Varying a minibinder against L-dopachrome isomerase

A phenylalanine sits just before the end of this L-dopachrome isomerase from Lentisphaerota, offering an aromatic ring amid a loop of mostly small and polar residues. An 84-residue minibinder with two helices was modelled against that ring and its surroundings. All the structures and outcomes described here came from computer prediction, and none from measurement.

The target sequence: MPLVKVETSVSCDAALKEKIIKALSRICAEETGKPERYVAVVFENDAMISFGGELCSGAWVEVRGIGGLDGKVNQKISHAVCTLLNKELGIATSNIYINFTNVAASDWGCNGTTFG

The starting binder: HLTKAQIIRNAKAEIAQIKKDAEAEFAAIRKNFGRRIKKAKRDGDKKMVRQLTLLFKMMMDEAISVKPTKIRKTKIDAAELIAQ

Computed backbone of the complex, before any changes:
Amino acid sequence: MPLVKVETSVSCDAALKEKIIKALSRICAEETGKPERYVAVVFENDAMISFGGELCSGAWVEVRGIGGLDGKVNQKISHAVCTLLNKELGIATSNIYINFTNVAASDWGCNGTTFG
Amino acid sequence: HLTKAQIIRNAKAEIAQIKKDAEAEFAAIRKNFGRRIKKAKRDGDKKMVRQLTLLFKMMMDEAISVKPTKIRKTKIDAAELIAQ
Repeated sequence: MPLVKVETSVSCDAALKEKIIKALSRICAEETGKPERYVAVVFENDAMISFGGELCSGAWVEVRGIGGLDGKVNQKISHAVCTLLNKELGIATSNIYINFTNVAASDWGCNGTTFG
Repeated sequence: HLTKAQIIRNAKAEIAQIKKDAEAEFAAIRKNFGRRIKKAKRDGDKKMVRQLTLLFKMMMDEAISVKPTKIRKTKIDAAELIAQ
């Protein structure tokens, strides 16, 4: 049950957002080995982002899952996501932070209950 | 430097441990949902039984889908390294 959430300062029209959402969903499924039908993606544009006390063109990314986020998987996701956002949004990859979190099944709700 | 026989033995032991860990994960999922579904049935909560049954199926489906693919990929990667 993975989640990818992106917040970026870059303005995006609907077509660009859809393209990026689809790419993020595929990256997440391929690198975790989890079926894409269980991947959720959230994309928000026009965020105000600061790194090192300076407003910048950047992105903040959260990747969460009920397990399956280890050091090798996380490095591959970071590479693929940073490459995608640099290509599609023109953001310097040094202005992209990604946080990876393994979540206990009891902390993941769905359909009015939890997976644990 | 490990011998060819030692490399194969170590890979077989690693695969056996991965299979054991996967079986323990499946058993833990079954045990957790089994208790919660039984409780919901005792309570007459038919909606909760349906909700838990769906999530159990999703959780097992995901766990099964991950393990076979990762196990096969690890075996192929190890064999390719040995062949080099």

The phenylalanine, target F115, was surrounded by binder residues F33, L55, M58 and M59. The binder's first helix also met the target's tail, T113 to G116, while its second ran on past target M1, Y38 and K34. Each mutant was made from the working design, meaning the best sequence so far, and compared with it.

The first mutant combined K4R and K73R, and the predicted effect was large and positive. Binder position 4, in the first helix, had no lasting contact with the target as either residue. Position 73, in the second helix, had none as lysine, but as arginine it hydrogen bonded to the backbone of target E31. Nearby, binder S65 gained a hydrogen bond to the backbone of target G33, binder T69 settled against that glycine, and binder E62 met target P35. This suggests that R73 helped seat that end of the helix, although neither mutation was tested alone. Both were carried forward.

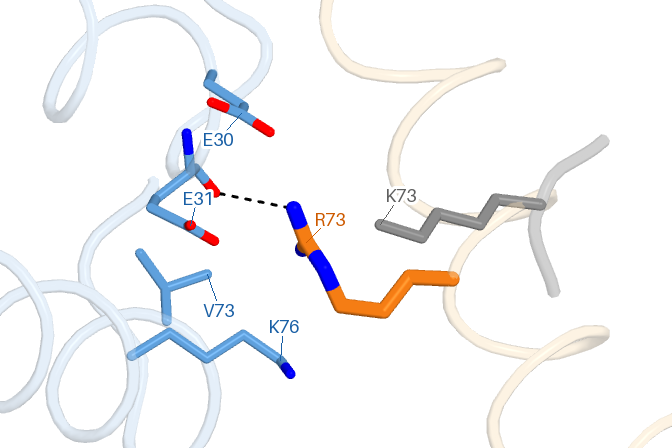
K73R beside target E30, E31, V73 and K76, with the old side chain gray, the new one orange and target residues blue. The close-ups each come from a single predicted structure, whose polar contacts are dashed; the discussion ignores those that don't recur across predictions.

With L54Q, predicted affinity fell. The leucine, in the second helix, had only grazed target N111, whereas glutamine formed a hydrogen bond with it. Farther along, binder V66 lost contact with target K34. A new hydrogen bond need not be a net gain, since polar groups give up water to make one. Leucine stayed.

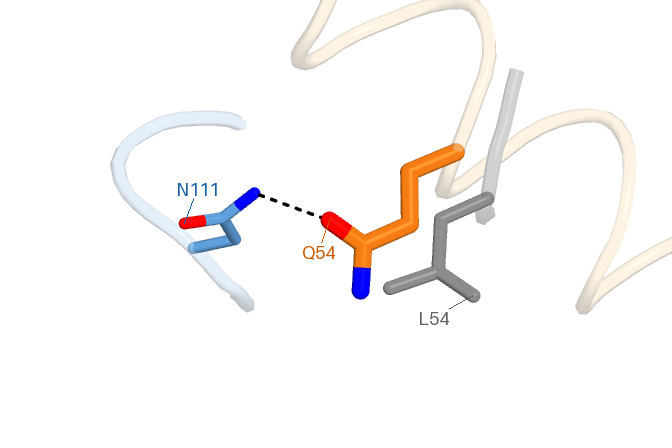
L54Q shown with target N111.

The pair N32H and R36K underperformed in silico. In the first helix, histidine kept the contact of binder N32 with target G116 and added a hydrogen bond to its backbone. Lysine also bonded to that backbone, but lacked the arginine's bonds to target T113 and the T114 backbone. Arginine's broad tip can bridge more acceptors than lysine's amine, which may explain the decline, though the two mutations were not separated. Neither was kept.

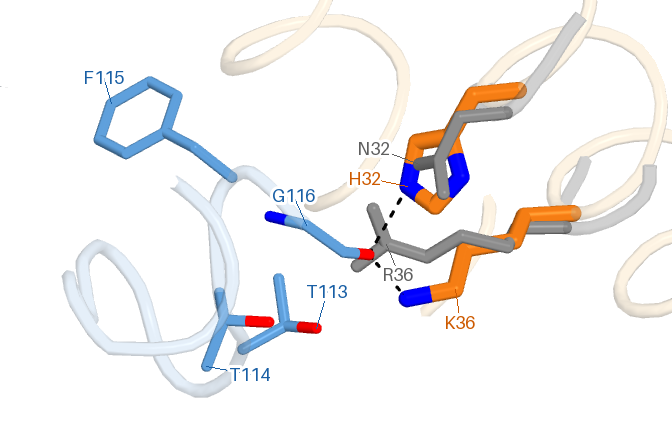
R36K and N32H alongside target T113, T114, F115 and G116.

L52P was predicted to be very harmful. Binder L52 had only brushed target T113, yet the mutant could not be placed reliably on the target. Proline lacks the backbone hydrogen that a helix needs, so damage to the second helix is a likelier cause than the loss of so light a contact.

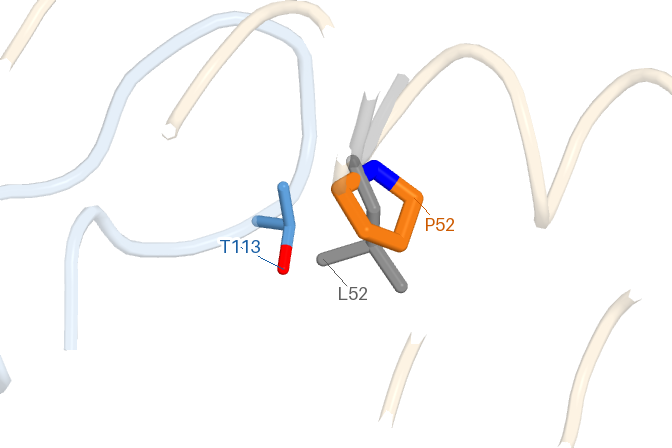
L52P overlaid on the earlier design's pose, near target T113.

E62K sent predicted affinity sharply down. The glutamate, in the second helix, had formed a salt bridge with target K34, hydrogen bonded to the backbone of target M1, and rested against both residues and P35. With lysine, no dependable binding arrangement emerged. Reversing the charge probably turned attraction to K34 into repulsion.

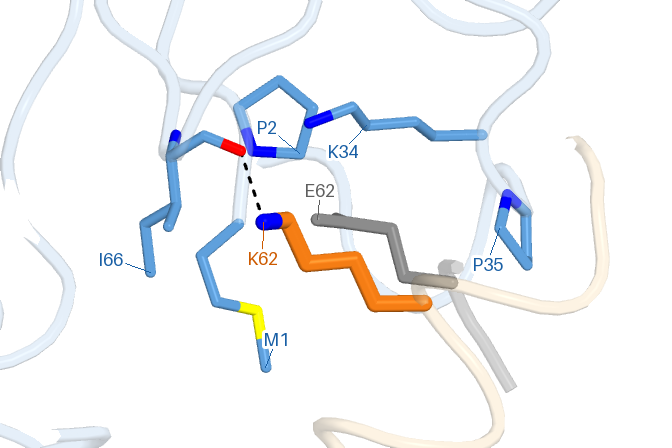
E62K among target M1, P2, K34, P35 and I66.

For R36Y, the predicted effect was strongly negative. Binder R36 had tied together target T113 and the backbones of T114 and G116, while the tyrosine mutant gave no trustworthy complex to inspect. A rigid, bulky ring presumably could not reproduce the reach and hydrogen bonding of arginine, which remained in the working design.

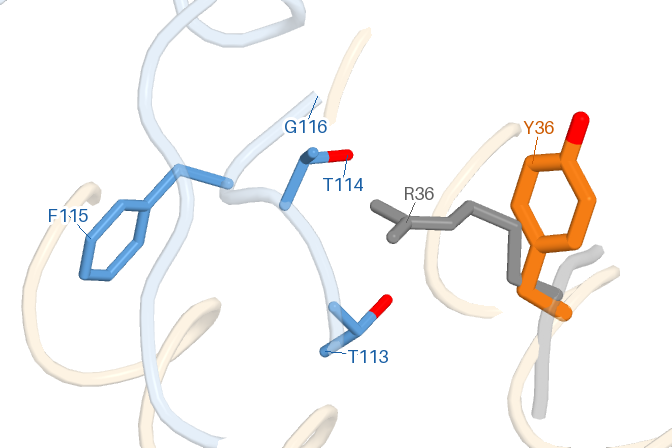
R36Y superimposed on the earlier design's pose, with target T113 to G116.

Together, M58I and T69L were predicted to be harmless, with no clear benefit. Isoleucine at binder position 58 touched target M1, Y38 and F115 as methionine had, and leucine at 69 lay against target G33 as threonine had. Binder R73 gained packing with target E31, while binder E62 lost some with target M1 and P35. The new side chains seemed to do much the same job as the old, and neither was adopted.

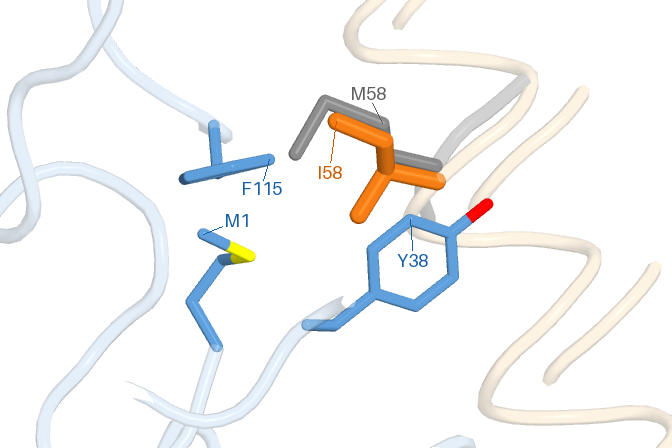
M58I next to target M1, Y38 and F115.

A mutant carrying N32Y and L55N underperformed by a wide margin in silico. Binder N32 had rested on target G116, and binder L55 on target C110, T113, T114 and F115. The mutant's position on the target was too uncertain to read new contacts from it. Since both helices changed at once, this result alone could not assign blame, and the pair was dropped.

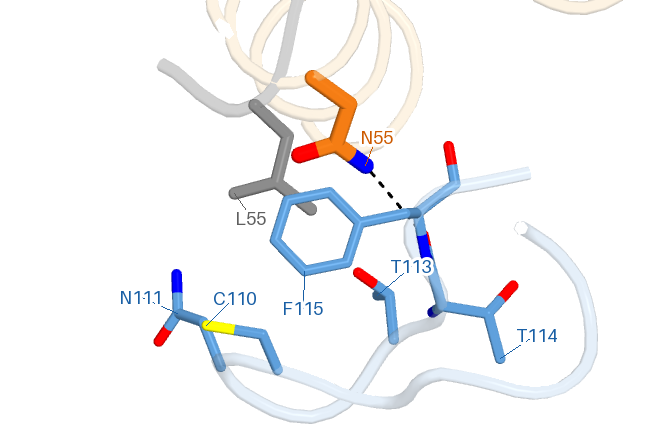
L55N from the double mutant, with target C110, N111, T113, T114 and F115.

With L55N alone, predicted affinity rose. Asparagine kept the contact with target F115 and replaced the rest of leucine's packing with hydrogen bonds to the backbones of target C110 and T114. Binder M58 lost its contact with target M1. An amide can both donate and accept hydrogen bonds, which likely suited the exposed backbone of this loop. The result also pointed to N32Y, by itself or in combination, as the trouble in the preceding pair. L55N joined the working design.

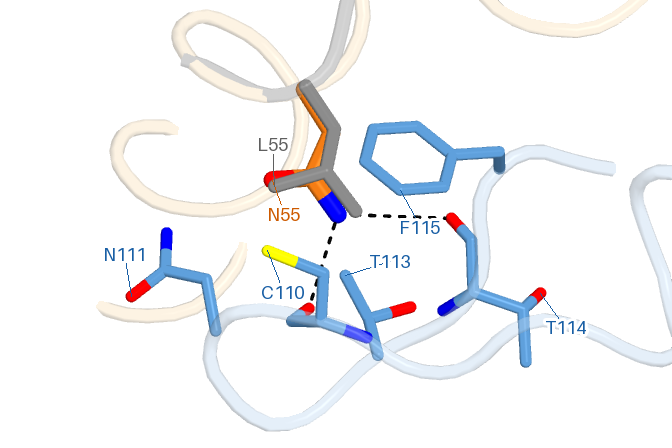
L55N facing target C110, N111, T113, T114 and F115.

N55Y had a negative predicted effect. Tyrosine still bonded to the backbone of target C110 and lay against C110, T113 and F115, but the bond to the T114 backbone disappeared. Binder Q51 and M58 gained packing, while binder R36 lost its bond to the target T114 side chain and binder L52 parted from target T113. The larger ring seemed to disturb the polar contacts around the tail, so asparagine stayed.

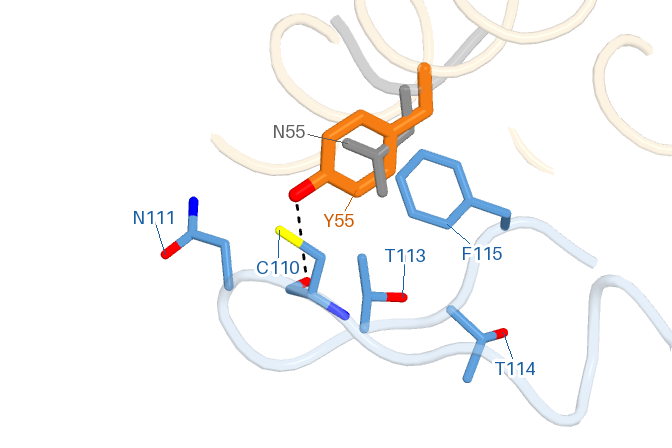
N55Y with target C110, N111, T113, T114 and F115.

T69H was predicted to be helpful. Threonine, in the binder's second helix, had touched only target G33. Histidine held that contact, extended to target T32 and hydrogen bonded to the backbone of target E31. A target helix ends here, and such ends leave carbonyl groups available, so a longer side chain with a ring donor was plausibly a good match. T69H was carried forward.

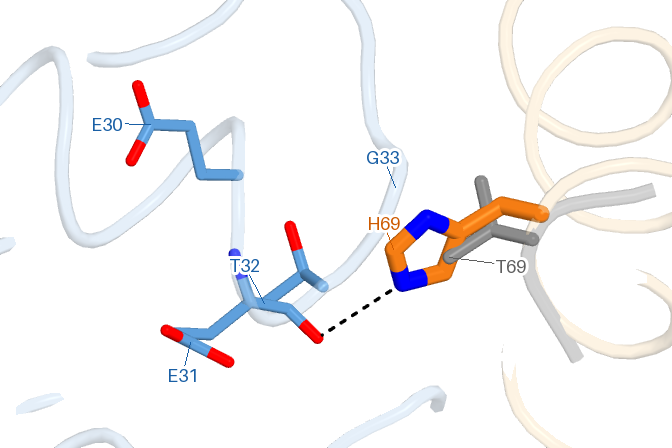
T69H beside target E30, E31, T32 and G33.

E62K, made on this updated working design, was again predicted to be severely harmful. No reliable complex formed in the model once the glutamate that paired with target K34 and the M1 backbone was replaced. The additions at binder positions 55 and 69 apparently could not offset a positive charge here.

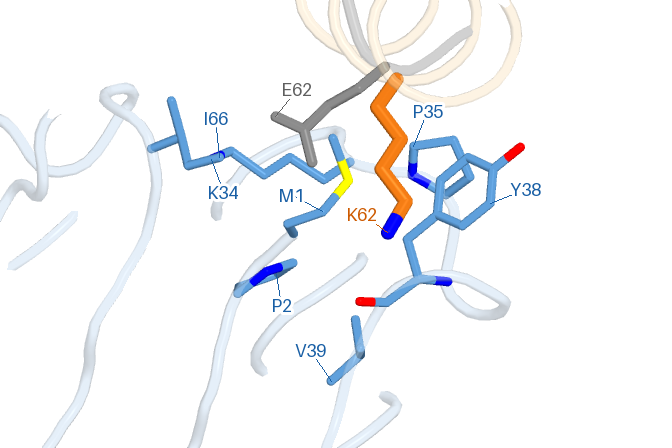
E62K placed on the earlier design's pose, among target M1, P2, K34, P35, Y38, V39 and I66.

Combining M59L with S65D left predicted affinity about level. Leucine at binder position 59 met the same hydrophobic partners as methionine, target M1, I66 and F115. Aspartate at 65 stayed against target P35 but lost serine's hydrogen bond to the target G33 backbone, as expected for a side chain without a donor. Either both changes mattered little or their effects cancelled. The working design was unchanged.

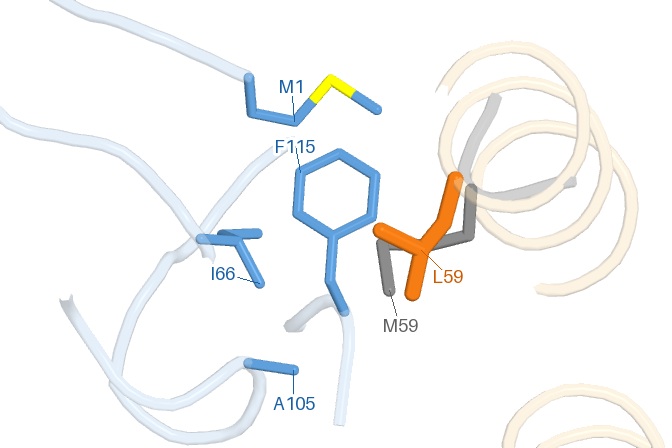
M59L near target M1, I66, A105 and F115.

R36F lowered predicted affinity. Phenylalanine still lay against target G116, but made none of arginine's hydrogen bonds to target T113, T114 and G116. Binder N32 also lost contact with G116. Packing alone appeared to be a poor substitute at this polar end of the target.

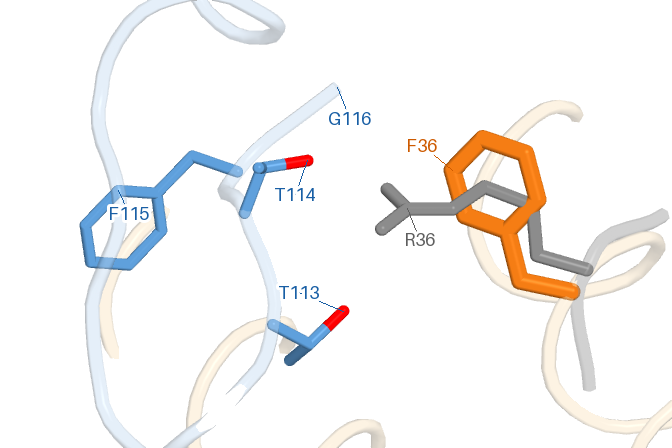
R36F alongside target T113, T114, F115 and G116.

The R36V mutant also underperformed in silico. The short valine made no persistent contact with the target, and binder N32 again came away from target G116. As with the other replacements for R36, the loss of a long side chain rich in donors is a likely cause, though the contacts did not explain why tyrosine had fared especially badly.

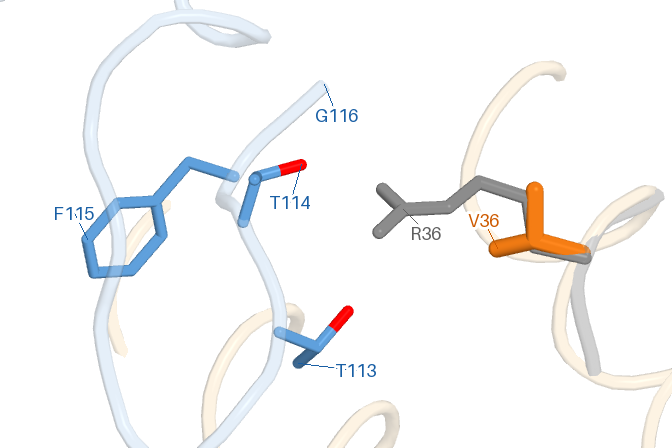
R36V shown with target T113, T114, F115 and G116.

For H69Q, the predicted effect was negative. Glutamine stayed against target G33, but lost the contact with T32 and bonded to the backbone of target E30 instead of E31. Simply offering a donor did not seem to be enough. Histidine's flat ring may have supplied both better packing and a better angle, and it was retained.

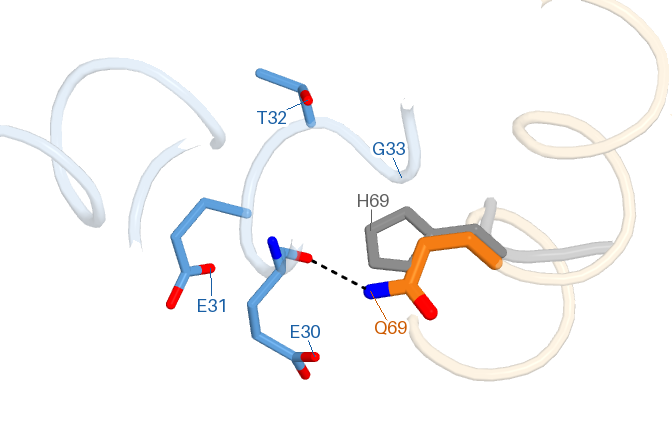
H69Q next to target E30, E31, T32 and G33.

Predicted affinity fell with E62M. Methionine nestled against target M1, K34 and Y38, but formed neither the salt bridge to K34 nor the hydrogen bond to the M1 backbone. Binder R73 also ceased to sit close to the similarly charged target K76, yet any relief from that was evidently too small to cover the loss.

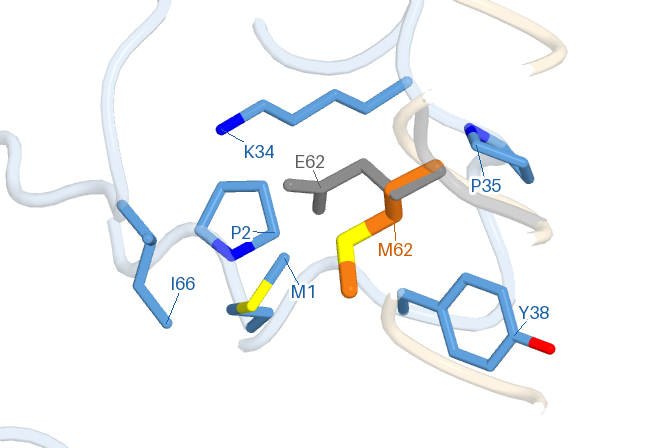
E62M among target M1, P2, K34, P35, Y38 and I66.

E62W underperformed heavily in silico. Tryptophan left target K34 and P35 and lay against target M1, Y38, I66 and F115, while binder M59 lost contact with M1. The large ring seemed both to sacrifice glutamate's polar bonds and to intrude on a patch that M59 already covered. Glutamate stayed.

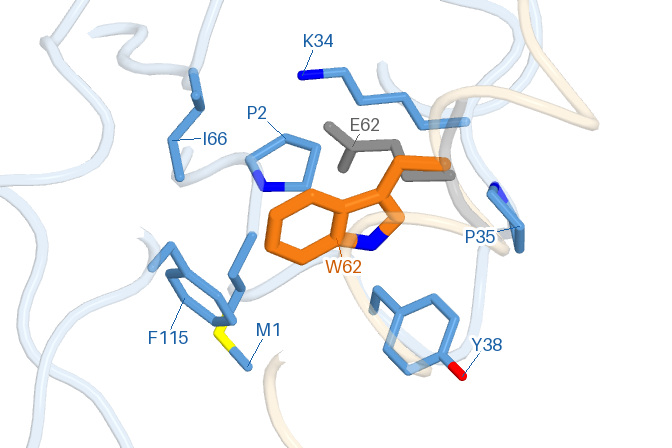
E62W with target M1, P2, K34, P35, Y38, I66 and F115.

Q51K was predicted to be roughly neutral. Glutamine, in the binder's second helix, had touched target N111 and hydrogen bonded to its backbone, while lysine kept only the packing. That bond therefore appeared to contribute little, and the mutation was not taken up.

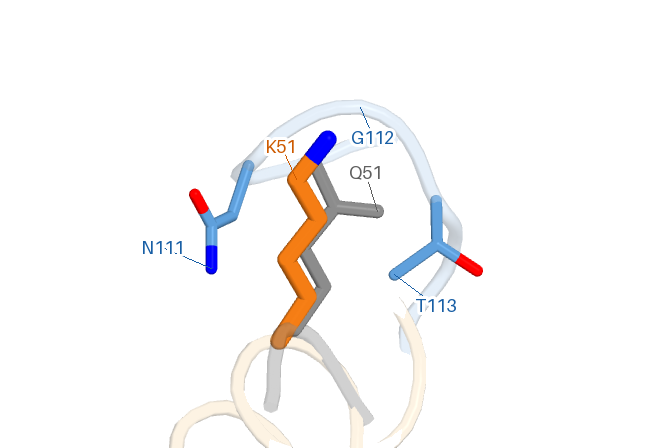
Q51K beside target N111, G112 and T113.

The best design overall carried K4R, L55N, T69H and K73R. It far outperformed the starting binder in silico, and its interface was predicted with confidence.

Its sequence: HLTRAQIIRNAKAEIAQIKKDAEAEFAAIRKNFGRRIKKAKRDGDKKMVRQLTLNFKMMMDEAISVKPHKIRRTKIDAAELIAQ

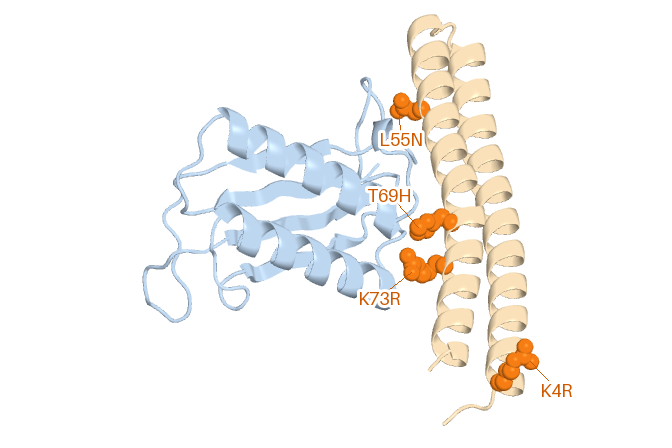
The whole final complex, with the target pale blue, the binder pale orange and side chains that differ from the start as orange spheres.

Against this target, the predictions favored a hydrophobic centre bordered by well-placed polar side chains. Binder F33, M58 and M59 covered target F115, with the methionines extending to target Y38, M1 and I66, and mutants containing isoleucine at 58 or leucine at 59 were tolerated. Along the target's tail, the preferred binder residues were arginine at 36 and asparagine at 55, both bonding to exposed backbone. Glutamate was favored at binder position 62, facing target K34 and M1, and histidine at 69, reaching the backbone of target E31. Arginine at 73 came with a large predicted gain, but only in company with K4R, and in the best design it lay against target K76 without its earlier bond to E31. Binder D61 paired with target R37 and Y38 but was never varied.

The predictions argued most strongly against lysine or tryptophan at binder position 62, proline at 52, tyrosine at 36 and probably tyrosine at 32. More broadly, they disfavored trading the polar bonds at 36, 55 and 62 for hydrophobic bulk, and they favored side chains whose length and shape let them meet the target's backbone.